A site that mixes exposed aromatic and aliphatic side chains with charged groups and open backbone poses an awkward chemical problem: a binder must cover the greasy parts while finding partners for any polar groups it takes out of water. The target here was the hepatic lectin-like protein of Leptotrombidium deliense, or possibly one domain of it. All the structures and binding effects described were computed, and none was measured.

Target sequence: MTTFKNRIKICSSLNAFVLMIDTEFENAFIRENFVGKYWLGALRYPESHNFMKINKSEYVRFTNWRKGEPNNYLQNEYCIETEKGEWNDLSCYEKRFGICEKPIGIGVTVWTEWRISNC

The starting minibinder, of 63 residues: MRQIFAAQFKKEDGEVKLLIVDVESDDPEEVKLFRELVAAAKGSQPYVLAALANTPEEFLKYL

Each design was made by editing the best design so far and was compared with it.

## Design 1: Leu37

Changing Leu37 to Phe, in the binder's first helix, left predicted affinity about the same. The leucine had lain against target Phe34 and Tyr38, whereas the larger ring reached only Phe34. The edit was not kept.

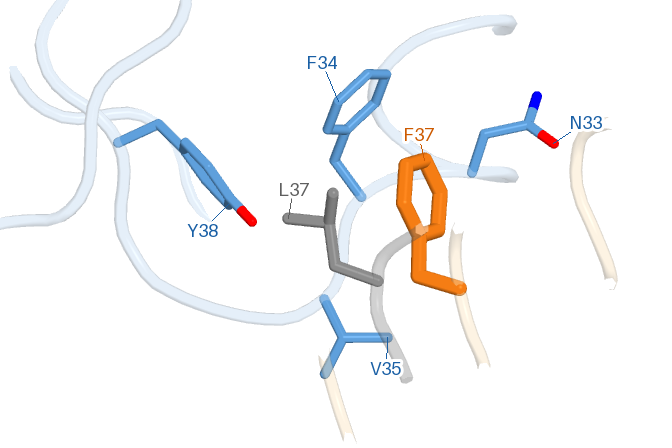
Leu37 to Phe near target Phe34 and Tyr38, with the old side chain gray, the new one orange and target residues blue. These views use one predicted model apiece and draw its polar contacts as dashes; some don't hold up in repeat predictions, and the text doesn't count them.

## Design 2: Glu30 and Leu63

Glu30 to Met in the first helix, with Leu63 to Val at the C-terminus, made no real difference by the score and was set aside. Methionine gave up the glutamate's hydrogen bond to the backbone of target Met1 and only grazed target Phe97. Valine still met target Lys102, as leucine had.

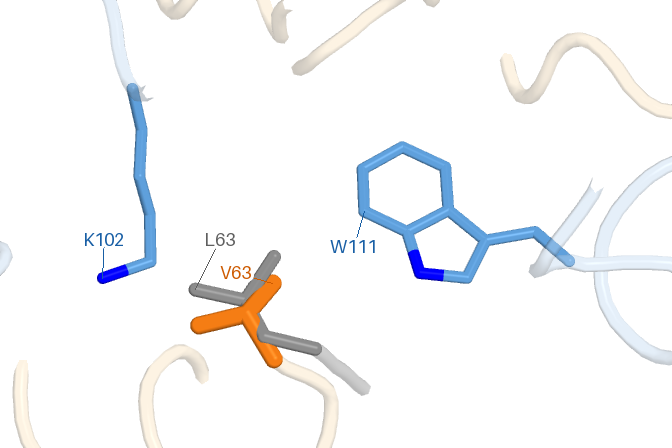
Leu63 to Val beside target Lys102 and Trp111.

## Design 3: Gln8 and Leu18

Gln8 to Glu in the first strand and Leu18 to Gln in the second were together expected to reduce affinity. Both positions lost contact with target Trp111, although the backbone bond from position 18 to target Lys102 survived. More polar side chains probably covered the indole less well, and the starting design stood.

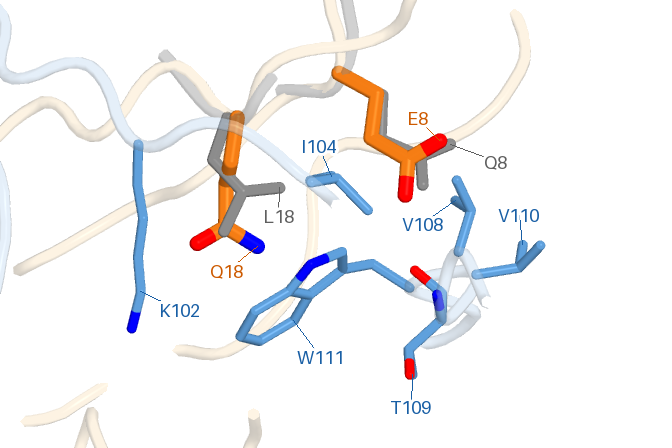
Gln8 to Glu and Leu18 to Gln around target Lys102, Ile104 and Trp111.

## Design 4: Pro46 and Leu52

Pro46 to Ile in a loop, with Leu52 to Lys in the third strand, was far superior by the score. Proline had made no lasting contact, but isoleucine settled against target Phe29 and Asn33, plausibly giving the aromatic ring a nonpolar partner. Lysine lay against target Asn118, where leucine had only brushed Arg115 and Ile116. Either edit could have driven the gain, and both were carried forward.

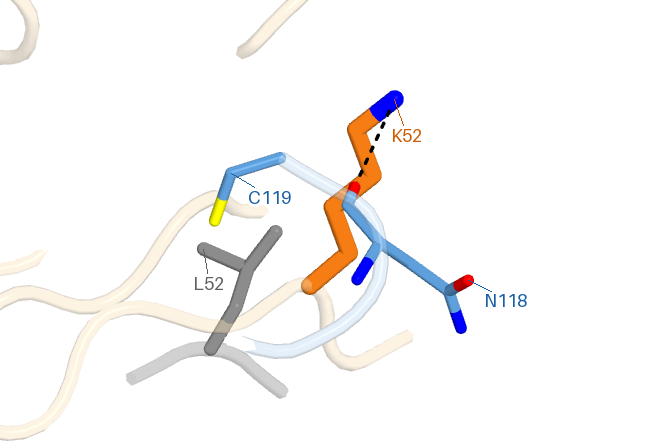
Leu52 to Lys near target Asn118 and Cys119, with the old binder laid onto the new pose.

## Design 5: Gln3 and Ala51

Gln3 to Arg in the first strand and Ala51 to Val in the third were expected to enhance affinity greatly, and both were kept. Their own contacts hardly explained it: arginine only skimmed target Cys119, and valine skimmed target Arg115, Ser117 and Cys119. Elsewhere, binder Glu15 reached target Ile106 and the backbone of binder Tyr62 bonded to target Arg115, so the benefit may have been indirect.

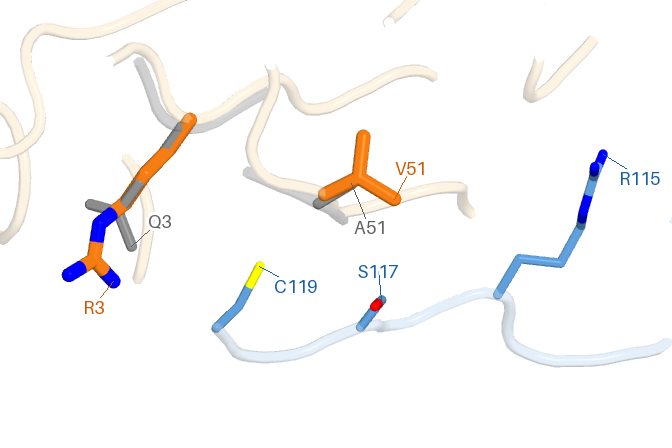
Gln3 to Arg and Ala51 to Val near target Arg115, Ser117 and Cys119.

## Design 6: Ile46 and Val48

Two loop edits, Ile46 to Gly and Val48 to Arg, gave a design far inferior by the score. Glycine left target Phe29 and Asn33 behind, while arginine lost the valine's contact with target Trp114 and its backbone pairing with target Arg115. A more flexible, more charged loop was probably a poor match for these aromatic surfaces.

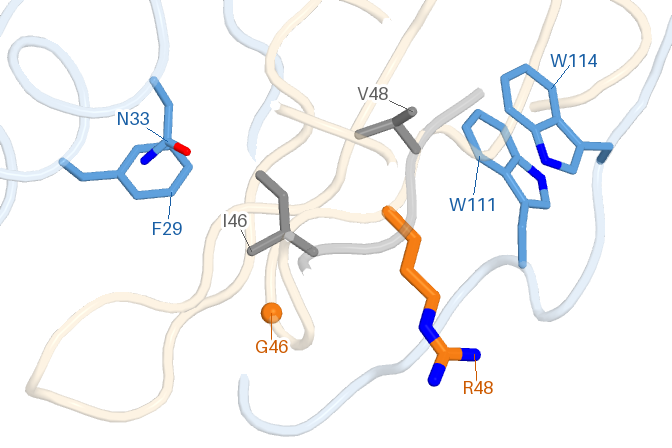
Ile46 to Gly and Val48 to Arg with target Phe29, Asn33, Trp111 and Trp114.

## Design 7: Tyr62

On its own, Tyr62 to Asp in the second helix was expected to reduce affinity sharply. The position lost its backbone hydrogen bond to target Arg115 and held no stable contact. Since that bond did not involve the ring, aspartate, a poor helix former, may have acted by disturbing the backbone.

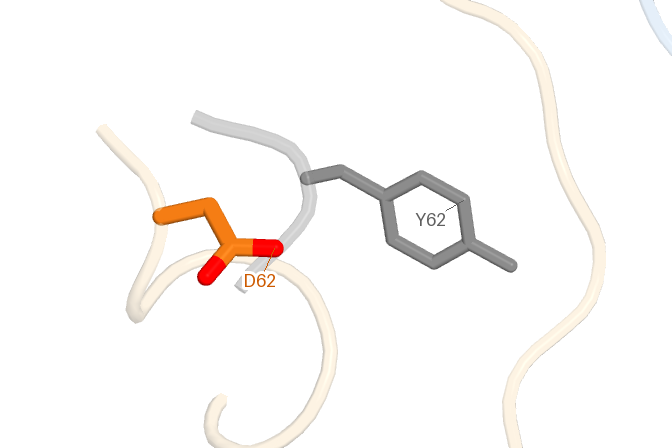
Tyr62 to Asp, with the old binder laid onto the new pose and no target residue near enough to draw.

## Design 8: Tyr47

With Tyr47 to Arg in the loop, predicted affinity was essentially unchanged, and tyrosine stayed. Its ring had spread along target Trp111 through Trp114. Arginine covered only Thr112 and Glu113 of that stretch, but new hydrogen bonds to Trp111 and Thr112 perhaps made up the difference.

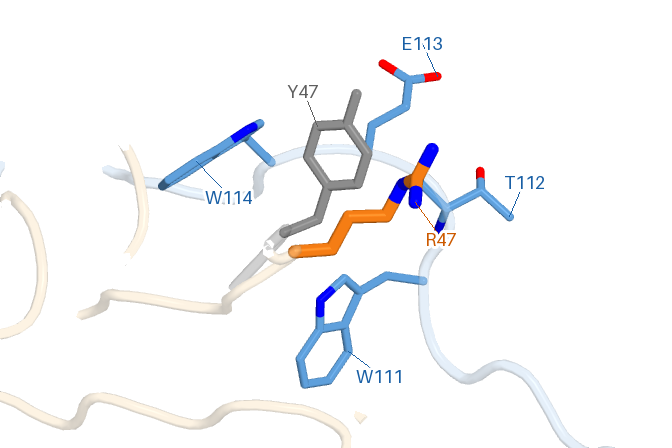
Tyr47 to Arg along target Trp111, Thr112, Glu113 and Trp114.

## Design 9: Val16 and Leu63

Pairing Val16 to Ala in the second strand with Leu63 to Ser at the C-terminus proved much inferior by the score. Alanine retained the backbone bonds to target Ile104 and Gly105 but no longer reached target Val108. Serine hydrogen-bonded to target Lys102 instead of resting on it, and touched target Trp111. Lost nonpolar bulk at either position could have been responsible.

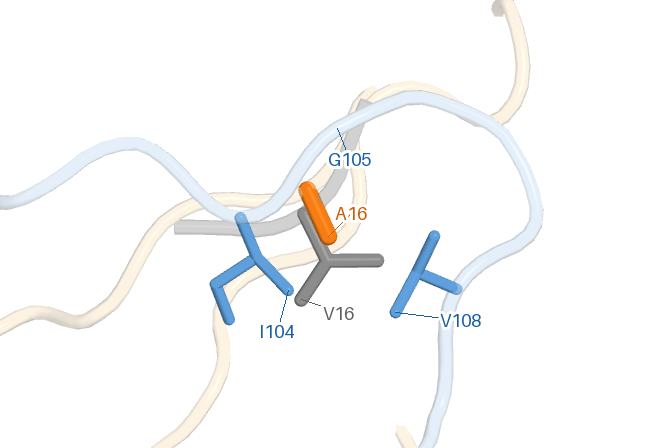
Val16 to Ala beside target Ile104, Gly105 and Val108.

## Design 10: Val16 and Val38

Val16 to Ala, now with Val38 to Phe in the first helix, was expected to reduce affinity substantially. Phenylalanine engaged target Trp114 and Ile116, where valine had only grazed the latter. Alanine, however, lost both target Val108 and the backbone bond to target Gly105, so a looser strand may have outweighed the new aromatic contact.

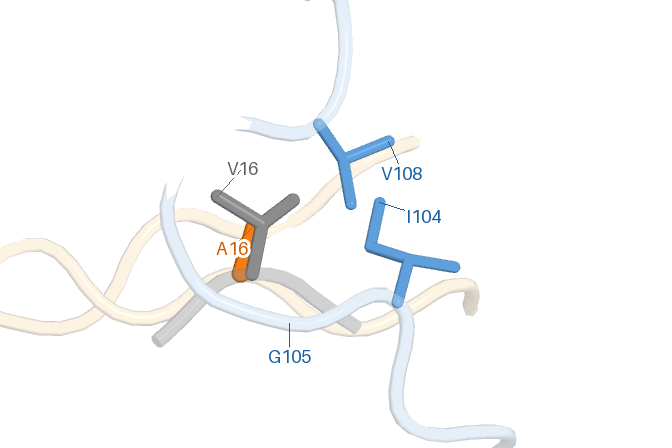
Val16 to Ala facing target Ile104, Gly105 and Val108.

## Design 11: Asp22 and Ala41

The combination of Asp22 to Tyr in the second strand and Ala41 to Lys in the first helix was far inferior by the score. Tyrosine traded a salt bridge with target Arg7 for contact with target Ile10 and Leu14. Lysine hydrogen-bonded to target Asn33, while binder Ser44 lost its own bond to that residue. The new contacts apparently did not repay the polar ones displaced.

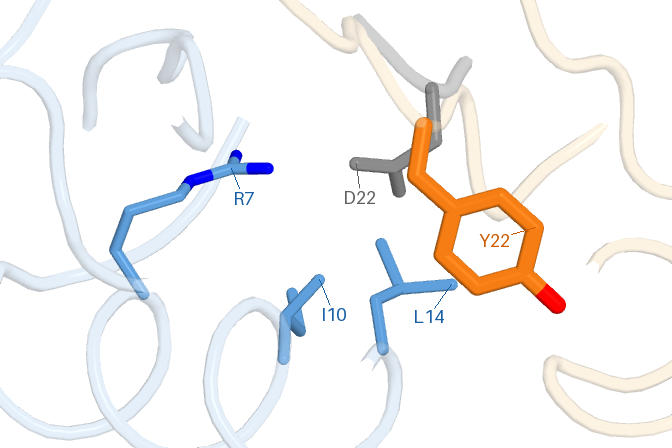
Asp22 to Tyr near target Arg7, Ile10 and Leu14.

## Design 12: Leu33

Leu33 to Ala, a single edit in the first helix, was expected to reduce affinity markedly. Leucine had bridged target Val35 and Phe97, and alanine reached only Phe97. This hydrophobic patch seemed to need a side chain long enough to span it.

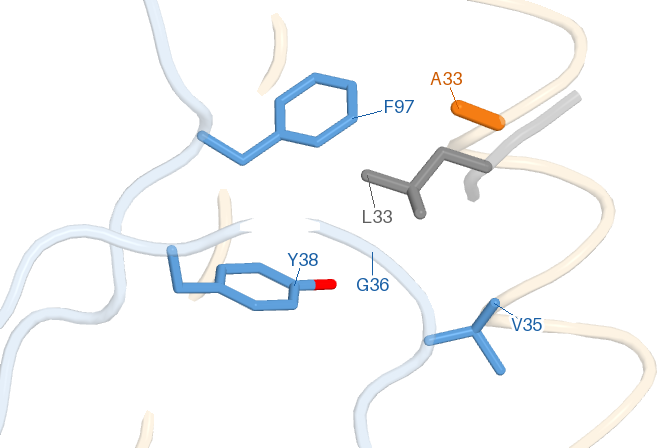
Leu33 to Ala among target Val35, Tyr38 and Phe97.

## Design 13: Gln8 and Val16

The strand edits Gln8 to Met and Val16 to Ala left the design much inferior by the score. Glutamine had lain on target Val110 and Trp111 and bonded to the latter's backbone; methionine, lacking the amide, merely brushed target Ile104. Alanine again lost target Val108 and the bond to Gly105. Both changes plausibly loosened the hold on this stretch.

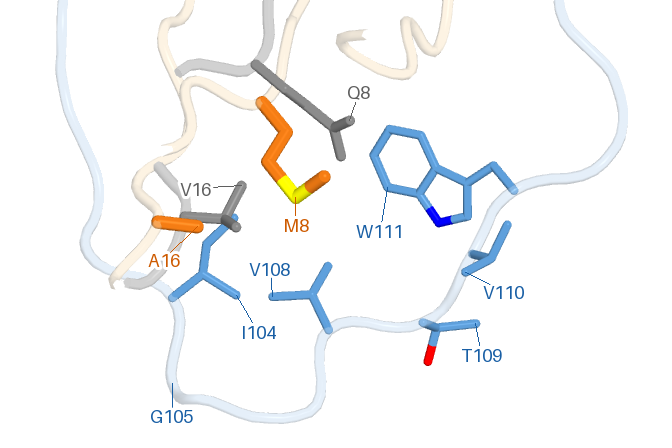
Gln8 to Met and Val16 to Ala with target Ile104, Val108, Val110 and Trp111.

## Design 14: Ile4

Ile4 to Tyr, in the first strand, was expected to enhance affinity and was carried forward. Isoleucine had found no steady partner, whereas the longer aromatic side chain reached Leu14 on a target helix. Covering that leucine was the likeliest benefit, although binder Lys52 also gained contact with target Cys119.

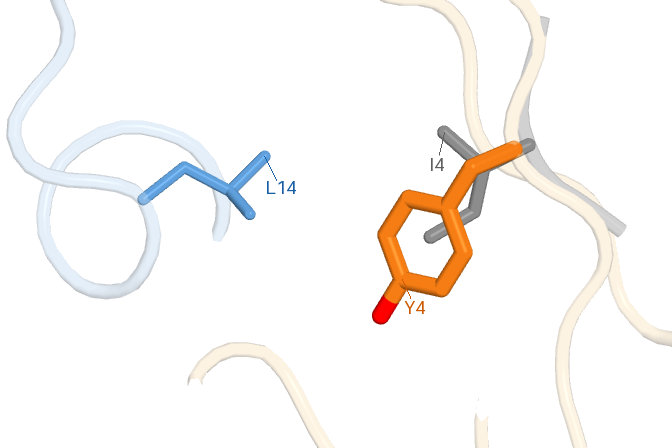
Ile4 to Tyr beside target Leu14.

## Design 15: Ala6 and Val21

Ala6 to Leu and Val21 to Ile, in the first and second strands, were jointly far inferior by the score. Their partners did not change: target Trp111 for position 6, and target Phe34, Tyr38 and Ile99 for position 21. The extra bulk may have shifted the fit, since other contacts disappeared, including that of binder Tyr47 with target Trp114.

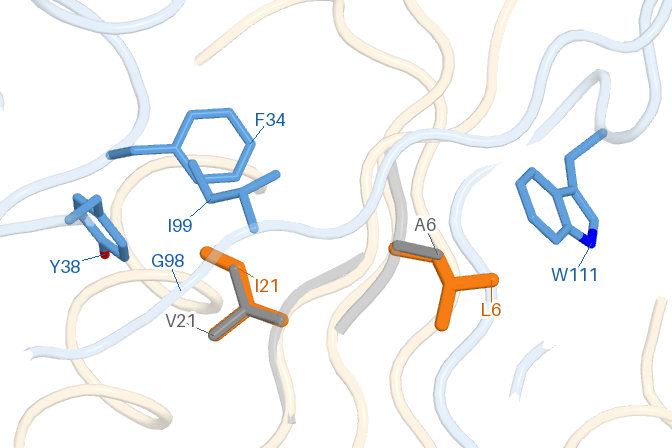
Ala6 to Leu and Val21 to Ile with target Phe34, Tyr38, Ile99 and Trp111.

## Design 16: Lys42 and Leu60

Lys42 to Tyr in the first helix and Leu60 to Ala in the second came out about level by the score, and neither was kept. Tyrosine added target Ile116 to the existing Trp114 contact, while alanine let go of target Leu14, as did binder Tyr4. Gain and loss may have cancelled.

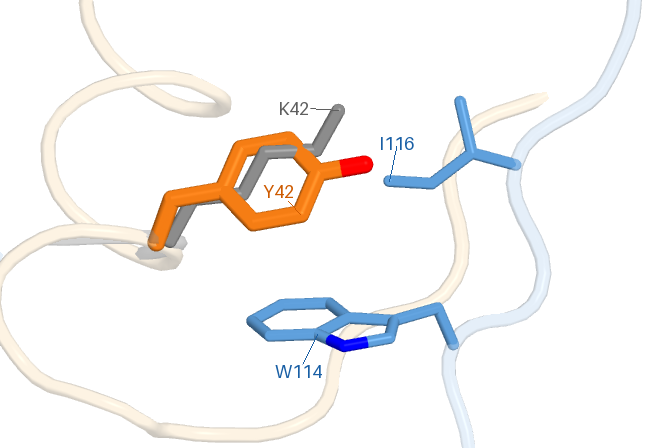
Lys42 to Tyr near target Trp114 and Ile116.

## Design 17: Tyr62

Changing Tyr62 to Glu in the second helix had little effect on predicted affinity, so tyrosine remained. Glutamate preserved the backbone bond to target Arg115 that aspartate had lost. Although the background now included binder Tyr4, this suggested that backbone placement mattered more here than ring or charge.

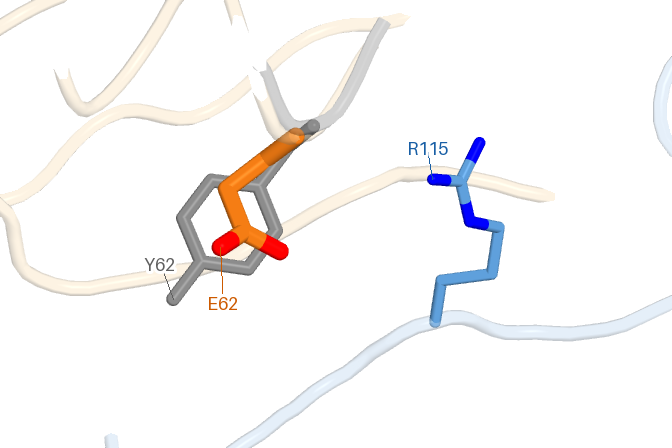
Tyr62 to Glu beside target Arg115.

## Design 18: Asp22

Asp22 to Asn, in the second strand, was about even by the score and was not adopted. The salt bridge to target Arg7 became a hydrogen bond, implying that a neutral polar partner could serve this arginine about as well.

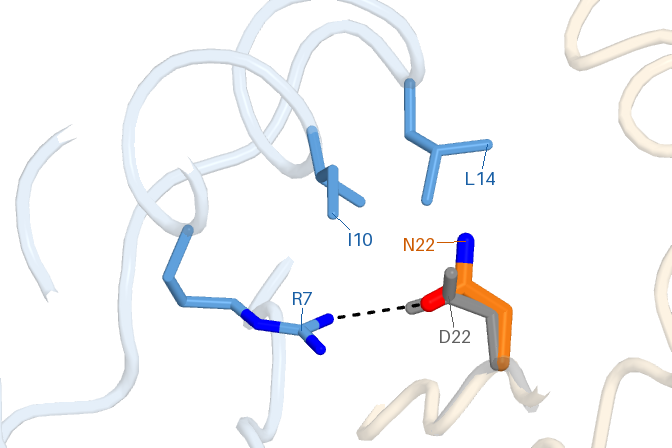
Asp22 to Asn near target Arg7, Ile10 and Leu14.

## What the predictions favored

Design 14 was the best overall, far superior to the start by the score and with a confidently predicted interface. It carried Gln3 to Arg, Ile4 to Tyr, Pro46 to Ile, Ala51 to Val and Leu52 to Lys.

Its sequence: MRRYFAAQFKKEDGEVKLLIVDVESDDPEEVKLFRELVAAAKGSQIYVLAVKANTPEEFLKYL

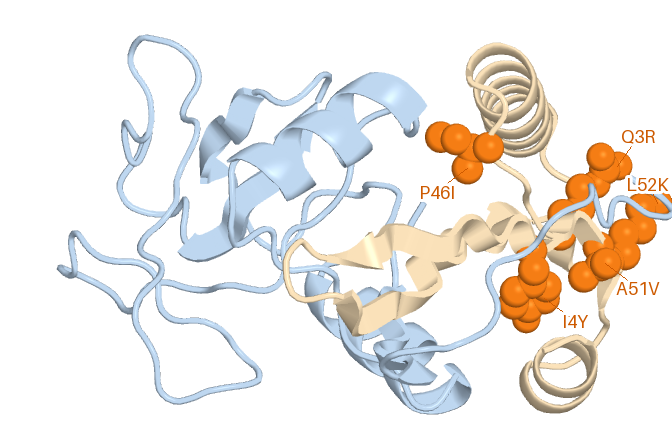
The final complex, with the target pale blue, the binder pale orange and side chains that differ from the start as orange spheres.

The predictions favored a binder that paired backbones with the target in two places: binder Val16, Leu18 and Ile20 along target Cys100 through Gly105, and binder Val48 and Ala50 along target Arg115 and Ser117. Around these they favored fitted nonpolar side chains, with binder Leu33 spanning target Val35 and Phe97, binder Ile46 on target Phe29, and an aromatic at binder position 4 reaching target Leu14. Polar groups suited binder position 8, where an amide met the target backbone, and position 22, where either an acid or an amide served target Arg7.

They disfavored shortening binder Leu33 to alanine and placing aspartate at position 62. On the weaker evidence of paired edits, they also argued against trimming binder Val16 or Ile46, making Leu18 or Val48 polar, replacing Gln8, enlarging Ala6 and Val21, or giving up the polar contact with target Arg7 for more hydrophobic surface.